Substitutions in an antibody Fv against ribosomal protein bS6

The target, small ribosomal subunit protein bS6 from Spirochaetaceae: MRTYEAACVFKAEEEKYQASREEVLKVLKELGAESIKEHDMAVRTLAYQIEGELQAHYLVFEFKMDPASAHQIEDRVKYFDDLLRILVTRQDD

The starting antibody Fv, with its heavy and light variable domains: VH: EVQLVQSGGGLVQPGRSLRLSCTASGFTFSDYTMSWVRQAPGKGLEWVGFIRPKSYGGTTEYAASVKGRFTISRDDSKSIAYLQMNSLKTEDTAVYYCTRLEVGKSYWGQGTLVTVSS VL: DVVMTQSPLSLPVTPGEPASISCRSSQSLKDEVGFNLLDWYLQKPGQSPQLLIYLASSRASGVPDRFSGSGSGTDFTLKISRVEAEDVGVYYCMQGLQDMTFTFGPGTKVDIK

Co-folded model of the target and the binder:
């Protein structure tokens, strides 16, 4: 078990954000994530547009997970239409 | 299907003005920031500026080299982005590209040559 | 002002060889949540630029897997595992982080020996 962060960029519309946040959270739990924390970075204006969006809701999940499972996260969520970007990084601890 | 078709280049004397046009198709033009990038002959790419969607205030940003001389505008009803170039200098000689730049995607027009020479 | 540099500026290659291009910025290109806002473009002779890599390491759609990007903060690398004749052109890195402006590197000309 290692500590990971998943930086997520969601569509800004509240209903889309909440639905896709819940879908990502479900994937994290299915892959065995423990001690999940959410750091809500709020809606932000993008320097670049992403798929026509000029604003997005930024959220960072912090969690513990087995490394082999953590490597599957990005592939498991790649077809979520309302998740614009994701970056999974391992933290040192 | 995204296409950016440019027009309006040519030869012009220093101190004069020229307007470039970029006609967009294959996407909802009014939703997108549009950028201009130029390339002097035999040189690298230089970002010129952009214009945001009117829904985000229609605001513009410019590179320091053109600020105060160039104006970017848009006509969403015609799906056209414009670059108005005033007080042209010989160092403005370049191929000018209109672009739609976004994370993970970029779309470029064919380029329009502007030559500023006596 | 963000200053972008590239090395080498000229890179002669033999088809089938690997190639590596370095890009360095004067300021960190990492955003608040950890994304590196660094793109790589290729301009083939007589063509408009095309996006190869975005966010330092993600391949754009349709880009062959022989292209890879790496790096973080201020130092970035584009690698071509096996250069093909169609890869000839000028490679530019670009940043889009600071003050809603964009800055290209000076370019690296890749050409056949």
């Amino acid at each position: 078990m290692r500590t990971y962060e998943a930086a997520c960029v969601f569509k800004a519309e509240e209903e889309k954000y909440q639905a896709s946040r819940e879908e990502v959270l479900k994937v994290l739990k299915e892959l065995g994530a423990e001690s999940i924390k959410e750091h809500d970075m709020a809606v932000r204006t993008l320097a670049y547009q992403i798929e026509g969006e000029l604003q997005a809701h930024y959220l960072v999940f912090e969690f513990k997970m087995d490394p082999a499972s953590a490597h599957q996260i990005e592939d498991r969520v790649k077809y979520f239409d309302d998740l614009l970007r994701i970056l999974v990084t391992r933290q040192d601890d | 299907e995204v296409q950016l078709v440019q027009s309006g280049g040519g030869l012009v004397q220093p101190g004069r003005s020229l307007r470039l046009s970029c006609t967009a198709s294959g996407f909802t033009f009014s939703d997108y920031t549009m950028s201009w990038v130029r390339q002097a002959p035999g040189k690298g790419l230089e970002w010129v500026g952009f214009i945001r969607p009117k829904s985000y205030g229609g605001t513009t940003e410019y590179a320091a080299s053109v600020k105060g001389r160039f104006t970017i505008s848009r006509d969403d009803s015609k799906s056209i982005a414009y670059l108005q170039m005033n007080s042209l200098k010989t160092e403005d000689t370049a191929v000018y590209y209109c672009t739609r730049l976004e994370v993970g995607k970029s779309y470029w027009g064919q380029g329009t040559l502007v030559t500023v020479s006596s | 002002d963000v200053v972008m540099t590239q090395s080498p500026l000229s890179l002669p290659v033999t088809p089938g060889e690997p190639a590596s291009i370095s890009c360095r910025s004067s300021q960190s290109l990492k955003d608040e949540v950890g994304f590196n806002l660094l793109d790589w473009y290729l301009q083939k002779p007589g063509q408009s630029p095309q996006l190869l890599i975005y966010l330092a390491s993600s391949r754009a759609s349709g880009v062959p897997d022989r292209f890879s990007g790496s790096g973080s903060g201020t130092d970035f690398t584009l690698k071509i595992s096996r250069v093909e004749a169609e890869d000839v052109g000028v490679y530019y890195c670009m940043q889009g982080l600071q003050d809603m402006t964009f800055t290209f590197g000076p370019g690296t000309k890749v050409d056949i020996k």

The site has two parts: a loop running from Leu46 to Leu54, and a neighboring strand surface that includes Ala7, Val9, Met41, Arg44, Tyr58, Val60 and Arg85 to Leu87. At the start, the heavy chain lies mainly along the loop, CDR-L1 covers the strands, and both chains meet Tyr48. Antibody residues carry H: or L: for the heavy or light chain, and target residues have no prefix. Numbering is sequential along each chain and follows no antibody scheme.

All structures and binding effects described here are predicted by computation, not measured in a laboratory. Each step modifies the reference, meaning the best design so far, and is compared with it.

Step 1. H:Thr33Val is predicted to bind better. This CDR-H1 residue makes a backbone hydrogen bond to Gln49, which survives the substitution. Valine has nearly the shape of threonine, with a methyl in place of the hydroxyl, and it adds a contact with Leu54. L:Asp39 also settles against Tyr48. A nonpolar group probably suits the neighborhood of a leucine better than a hydroxyl does. This variant becomes the reference.

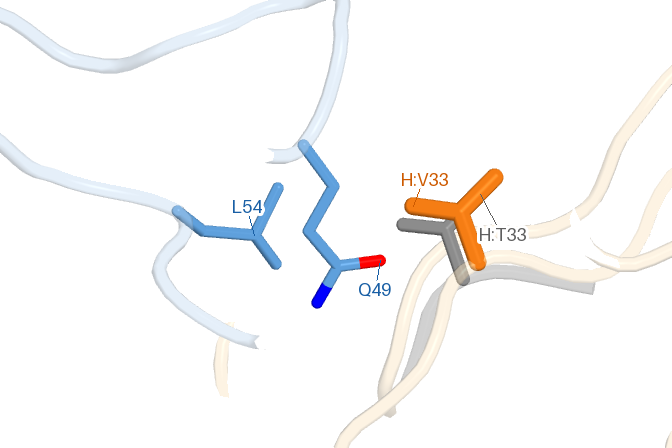
H:Thr33Val beside Gln49 and Leu54, with the old side chain in gray, the new one in orange and the target's residues in blue. Throughout, dashed lines are the polar contacts of just the one model drawn; a bond that most other predictions lack is treated as absent in the text.

Step 2. With H:Val103Ala, predicted binding is essentially unchanged. In CDR-H3, the valine rests against Tyr48, Ile50 and Arg85, while its backbone hydrogen bonds to the Gln49 backbone and to Arg85. Alanine gives up the packing against Arg85 but retains the rest. Nearby, H:Val33 gains contact with Gln49 and L:Asp39 loses its packing against Tyr48. Much of this position's contribution seems to come from the main chain, which a smaller residue can still supply. The reference keeps valine.

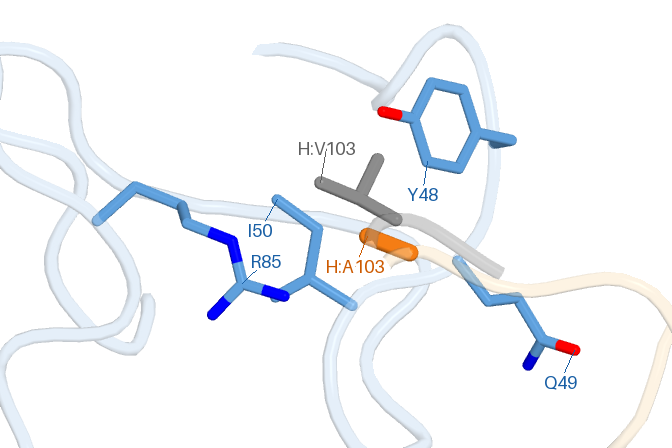
H:Val103Ala with Tyr48, Gln49, Ile50 and Arg85.

Step 3. L:Val33Leu + L:Ser58Asp + L:Met100Tyr is predicted to boost binding. In CDR-L3, the methionine has no lasting contact with the target, whereas tyrosine lies against Tyr48 and Gln49 and hydrogen bonds to both the backbone and side chain of Gln49. In CDR-L1, L:Leu33 stays on the hydrophobic patch of Ala7, Met41 and Tyr58 but loses Val60. Its neighbor L:Glu32 gains Met41 and Tyr58, while L:Phe35 loses Ala7. Position L:58, in CDR-L2, has no steady contact as either residue. The tyrosine is the most visible addition, but the gain cannot be divided among substitutions made together. All three enter the reference.

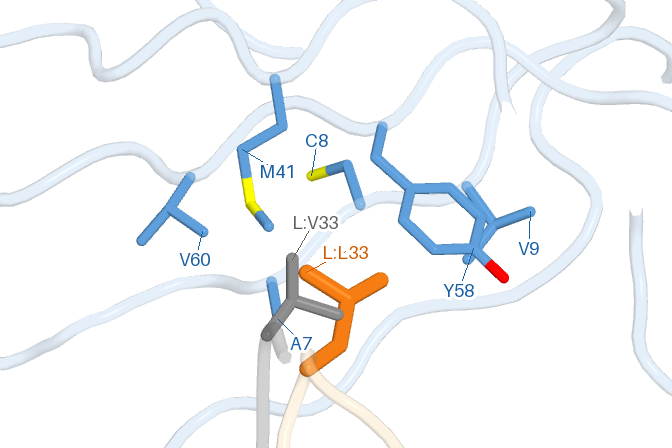
L:Val33Leu among Ala7, Val9, Met41, Tyr58 and Val60.

Step 4. H:Val103Ile + L:Phe35Leu + L:Leu97Phe is predicted to bind far worse. No reliable bound arrangement emerges, so only the old contacts can be read. H:Val103 sits against the target loop and Arg85, L:Phe35 in CDR-L1 covers Arg85, Ile86 and Leu87, and L:Leu97 in CDR-L3 only grazes Ala47. Added bulk near the loop and the loss of an aromatic ring over the strands are both plausible causes, and this step cannot separate them. None is kept.

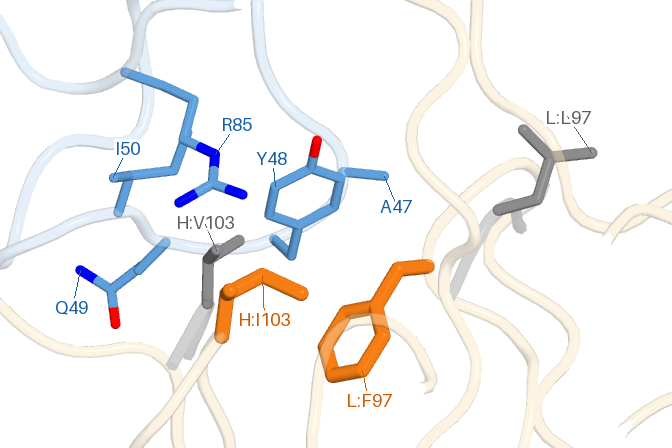
H:Val103Ile and L:Leu97Phe near Ala47, Tyr48, Gln49, Ile50 and Arg85.

Step 5. Predicted binding is sharply reduced by L:Leu55Phe. This CDR-L2 residue touches Arg85 both before and after, and the differences appear elsewhere. H:Asp31 loses its backbone hydrogen bond to Gln49, and L:Tyr100 loses both its contact with Tyr48 and its bond to the Gln49 backbone. A new backbone bond from H:Leu101 to Gln49 apparently does not compensate. The larger ring may shift how the antibody sits on the loop. Leucine stays.

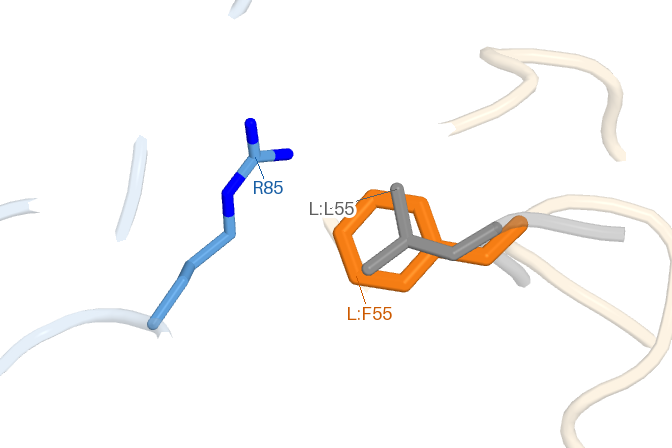
L:Leu55Phe next to Arg85.

Step 6. H:Val33Leu is predicted to diminish binding. The backbone hydrogen bond to Gln49 persists, but the longer side chain loses the contact with Leu54. L:Tyr100 also loses its packing against Tyr48 and its hydrogen bonds to Gln49. Taken with step 1, this suggests that hydrophobicity alone is not enough: the position favors a compact nonpolar residue that leaves room for its neighbors. The reference retains valine.

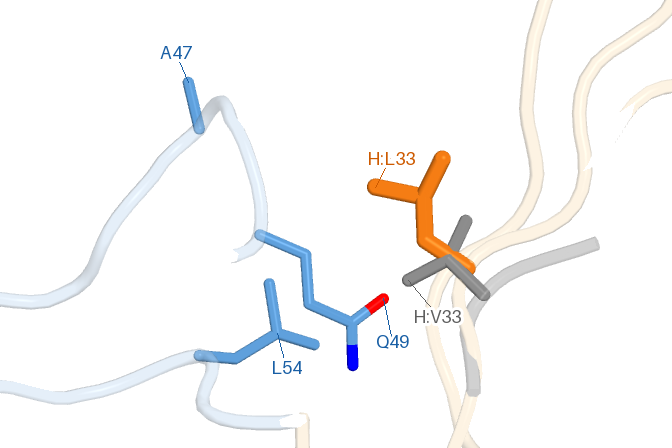
H:Val33Leu with Ala47, Gln49 and Leu54.

Step 7. H:Glu102Phe is predicted to be severely damaging. In the reference, this CDR-H3 glutamate lies along Gln49 and hydrogen bonds to the backbone of Glu51 and Gly52. A carboxylate is well suited to accepting bonds from the exposed amide groups of a turn, and a phenyl ring has no equivalent. The variant yields no dependable model of the complex, so loss of this anchor is an inferred cause. It is set aside.

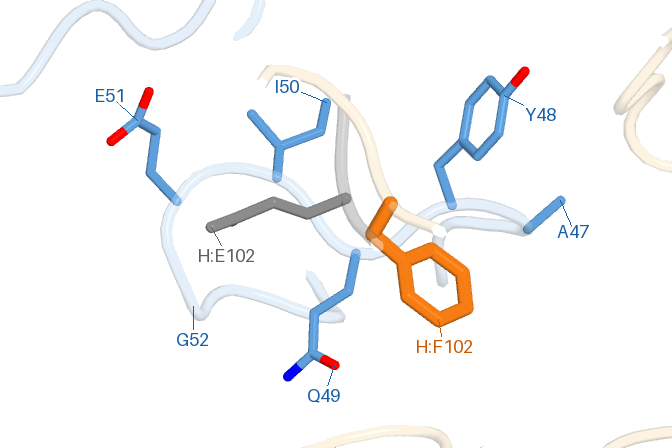
H:Glu102Phe beside the target loop from Ala47 to Gly52.

Step 8. H:Glu102Arg is predicted to bind much worse, again without a trustworthy placement on the target. A positive charge might seem attractive near Glu51 and Glu53, but the glutamate's hydrogen bonds are to the target's main chain. The arginine side chain donates hydrogen bonds and cannot stand in for an acceptor. Both replacements at this position are consistent with a need for an acceptor of suitable reach. Glutamate remains.

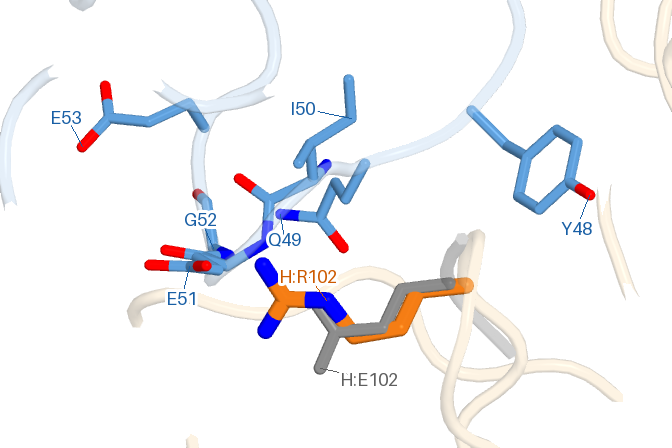
H:Glu102Arg, laid onto the earlier design's pose, with the target loop from Tyr48 to Glu53.

Step 9. H:Leu101Ile is predicted to be advantageous. The leucine in CDR-H3 only brushes Tyr48, while isoleucine rests against it, and no other contact changes. The two residues have the same size and similar hydrophobicity, so the likely difference is shape: branching nearer the backbone appears to put carbon where the tyrosine can meet it. The substitution is carried forward.

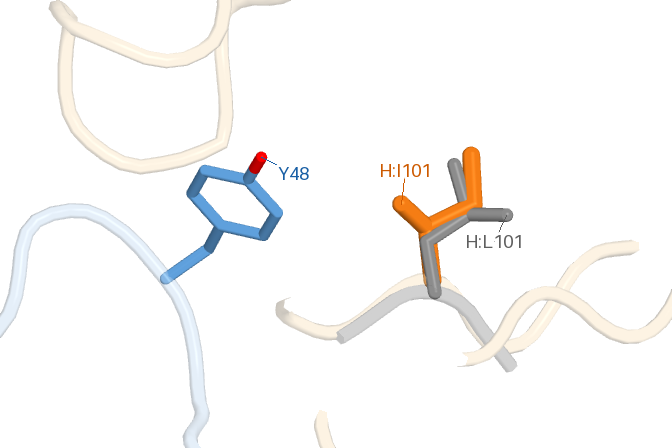
H:Leu101Ile beside Tyr48.

Step 10. L:Asp99Thr is predicted to be tolerated, with no clear gain or loss. The aspartate in CDR-L3 makes only glancing contact with Leu46 and Ala47, and threonine does the same with Ala47 alone. Neither engages the target closely, which probably explains why removing the charge matters so little. The reference is left as it is.

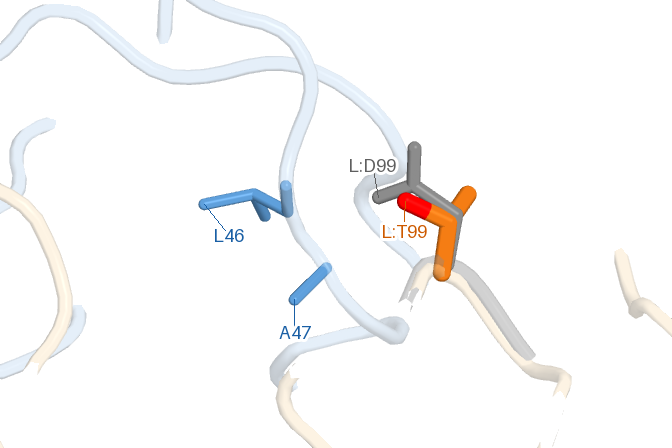
L:Asp99Thr near Leu46 and Ala47.

Step 11. With L:Phe102Leu, predicted binding is reduced. The CDR-L3 phenylalanine lies against Tyr48, which leucine scarcely reaches. H:Ile101 loses its contact with Tyr48, L:Asp39 its hydrogen bond to that residue, and L:Tyr100 its backbone bond with Ala47. In exchange, the L:Gly96 backbone bonds to Tyr48 and H:Val33 touches Gln49. The pattern suggests that the ring forms a wall of the pocket around Tyr48 and helps to position it for its other partners. Phenylalanine is kept.

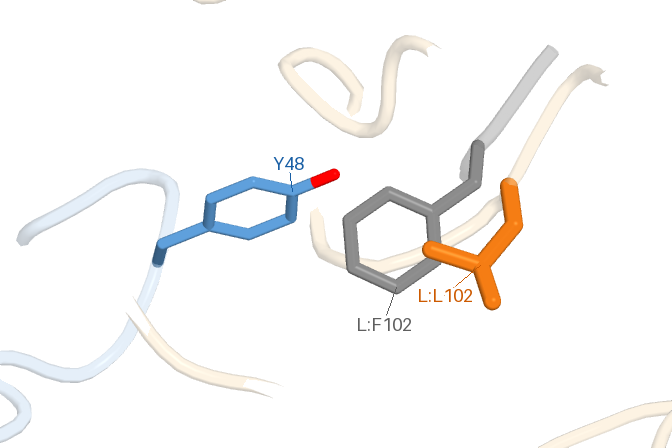
L:Phe102Leu beside Tyr48.

Step 12. H:Tyr32Arg is predicted to diminish binding greatly. Both side chains at this CDR-H1 position touch Gly52, but with arginine present H:Glu102 loses its hydrogen bonds to the Glu51 and Gly52 backbone. L:Tyr100 also loses its backbone bond with Ala47, and the packing gained around Ala47, Tyr48 and Leu54 does not make up the difference. The tyrosine may hold the glutamate in place, or arginine may draw it away. As in steps 7 and 8, a large predicted loss accompanies disturbance of that anchor. The variant is dropped.

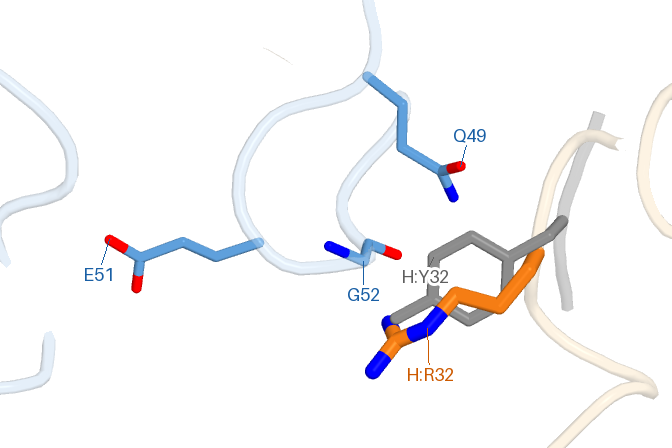
H:Tyr32Arg with Gln49, Glu51 and Gly52.

Step 13. H:Val103Ala + L:Phe35Gln + L:Gly96Glu is predicted to bind far worse. L:Phe35 spans Val9, Arg85, Ile86 and Leu87, of which glutamine reaches only Leu87. H:Ala103 loses Ile50 and the backbone bond to Arg85, and L:Glu96 brings a charged side chain against Tyr48 from CDR-L3. L:Tyr100 loses hydrogen bonds to Ala47 and the Gln49 side chain. The alanine alone is tolerated on the earlier reference of step 2, so suspicion falls on the light chain substitutions or on the combination. The reference stands.

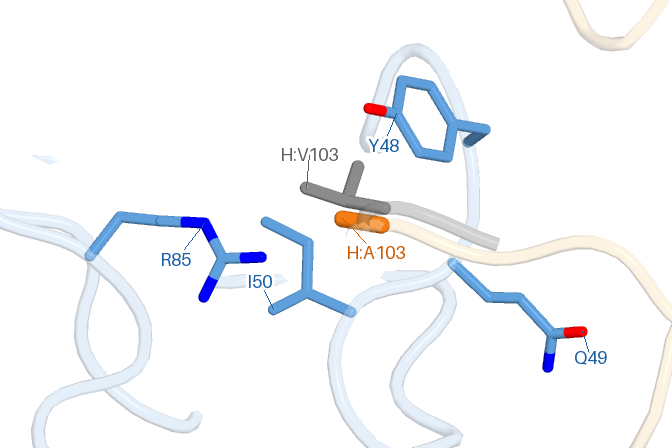
H:Val103Ala with Tyr48, Gln49, Ile50 and Arg85.

Step 14. L:Tyr100Phe is predicted to be damaging. Removing only the hydroxyl costs the hydrogen bonds to Gln49, the packing against Tyr48 and Gln49, and the backbone bond with Ala47. The ring now touches Ala47 alone, although L:Leu37 gains Tyr48 and H:Val33 gains Leu54. The hydroxyl therefore seems to fix the whole residue in place, which supports a role for this tyrosine in the gain of step 3. It stays in the reference.

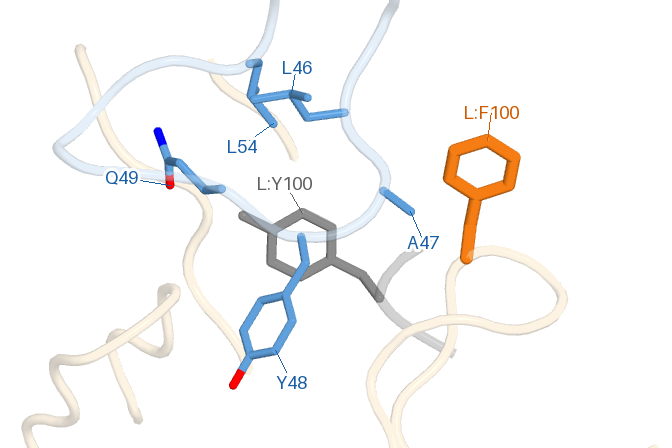
L:Tyr100Phe among Leu46, Ala47, Tyr48, Gln49 and Leu54.

Step 15. H:Val103Ile is predicted to bind worse. Isoleucine keeps the contacts with Tyr48 and Ile50 and the backbone pairing with Gln49, but the backbone hydrogen bond to Arg85 disappears. With alanine tolerated in step 2, the position appears to have an upper size limit near valine. This substitution may account for part of the larger loss in step 4. It is not adopted.

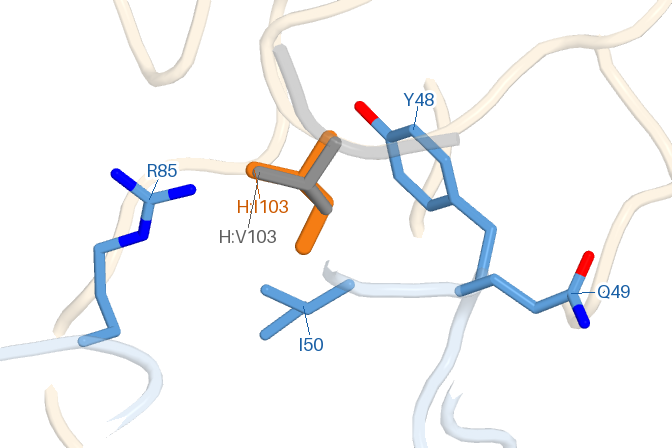
H:Val103Ile with Tyr48, Gln49, Ile50 and Arg85.

Step 16. Predicted binding is improved by L:Gly96Ala. Glycine is only marginally in contact with Ala47 and Tyr48, while the added methyl sits against Tyr48. It probably fills a small gap, and may also make CDR-L3 less flexible. Glutamate reaches Tyr48 too in step 13, but brings much more bulk and a charge, and its own effect is not isolated. The alanine variant becomes the reference.

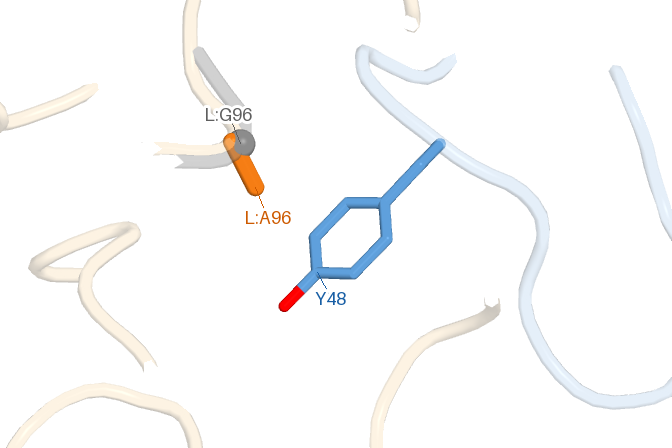
L:Gly96Ala beside Tyr48.

Step 17. L:Glu32Asn + L:Gly34Val + L:Leu97Tyr is predicted to be strongly damaging. L:Glu32 forms a salt bridge with Arg44 and lies against Met41 and Tyr58. The shorter, neutral asparagine loses the bridge and only skims Met41 and Arg44. L:Val34 gains a firmer contact with Leu87, though replacing a glycine may strain CDR-L1, and L:Tyr97 remains as loosely associated with Ala47 as leucine. The lost salt bridge is a plausible cause, but it is not tested alone. None of these is retained.

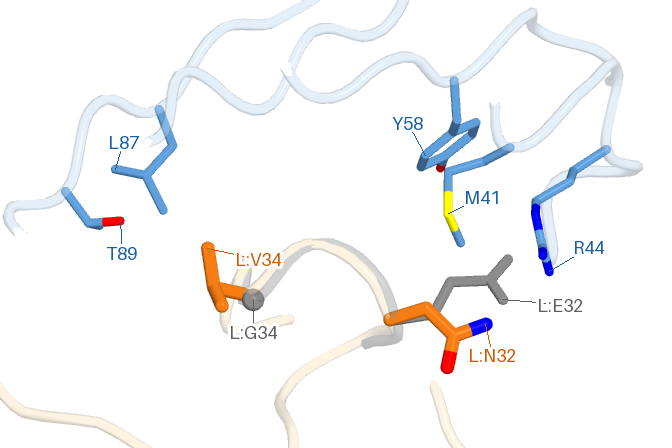
L:Glu32Asn and L:Gly34Val with Met41, Arg44, Tyr58, Leu87 and Thr89.

Step 18. L:Phe35Pro is predicted to bind much worse. The broad contact with Val9, Arg85, Ile86 and Leu87 shrinks to a faint touch on Leu87. L:Glu32 loses Tyr58, and L:Tyr100 loses its backbone bond with Ala47. Proline both removes the aromatic surface and constrains the backbone, and either could matter. Together with the leucine and glutamine in steps 4 and 13, the result fits a need for a large, flat side chain here. Phenylalanine remains.

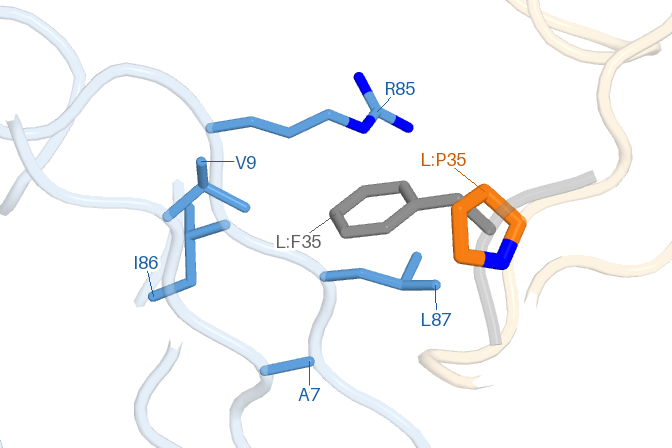
L:Phe35Pro over Ala7, Val9, Arg85, Ile86 and Leu87.

The best design overall is the reference from step 16, carrying H:Thr33Val + H:Leu101Ile + L:Val33Leu + L:Ser58Asp + L:Gly96Ala + L:Met100Tyr. It is predicted to bind far better than the starting Fv, and its interface is modelled with confidence.

Final design: VH: EVQLVQSGGGLVQPGRSLRLSCTASGFTFSDYVMSWVRQAPGKGLEWVGFIRPKSYGGTTEYAASVKGRFTISRDDSKSIAYLQMNSLKTEDTAVYYCTRIEVGKSYWGQGTLVTVSS VL: DVVMTQSPLSLPVTPGEPASISCRSSQSLKDELGFNLLDWYLQKPGQSPQLLIYLASDRASGVPDRFSGSGSGTDFTLKISRVEAEDVGVYYCMQALQDYTFTFGPGTKVDIK

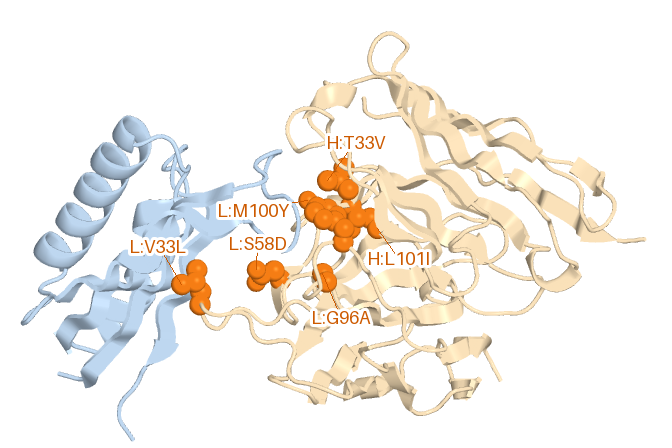
The whole final complex, with the target in pale blue, the antibody in pale orange and the side chains that differ from the start as orange spheres.

Against this target, the predictions favor a close-fitting pocket for Tyr48, with an aromatic wall at L:Phe102, isoleucine at H:101, a methyl at L:Ala96, a contact from L:Leu37 and a hydrogen bond from L:Asp39. The rest of the loop calls for precisely placed polar groups. Gln49 is held by the backbones of H:Asp31, H:Val33 and H:Val103 and by L:Tyr100, whose hydroxyl is worth keeping. The Glu51 and Gly52 backbone favors the carboxylate of H:Glu102, with H:Tyr32 alongside. On the strands, the favored design places the ring of L:Phe35 over Val9 and Arg85 to Leu87, an aliphatic residue at L:33, and an acid at L:32 facing Arg44, though these last two are only varied in combinations.

The predictions disfavor side chains larger than valine at H:33 and H:103, phenylalanine at L:55, arginine at H:32, replacement of the acceptor at H:102, and removal of the rings at L:35 and L:102. The peripheral L:99 appears more permissive. Overall, they favor small adjustments of shape that fill gaps while preserving the hydrogen bonds to the target loop.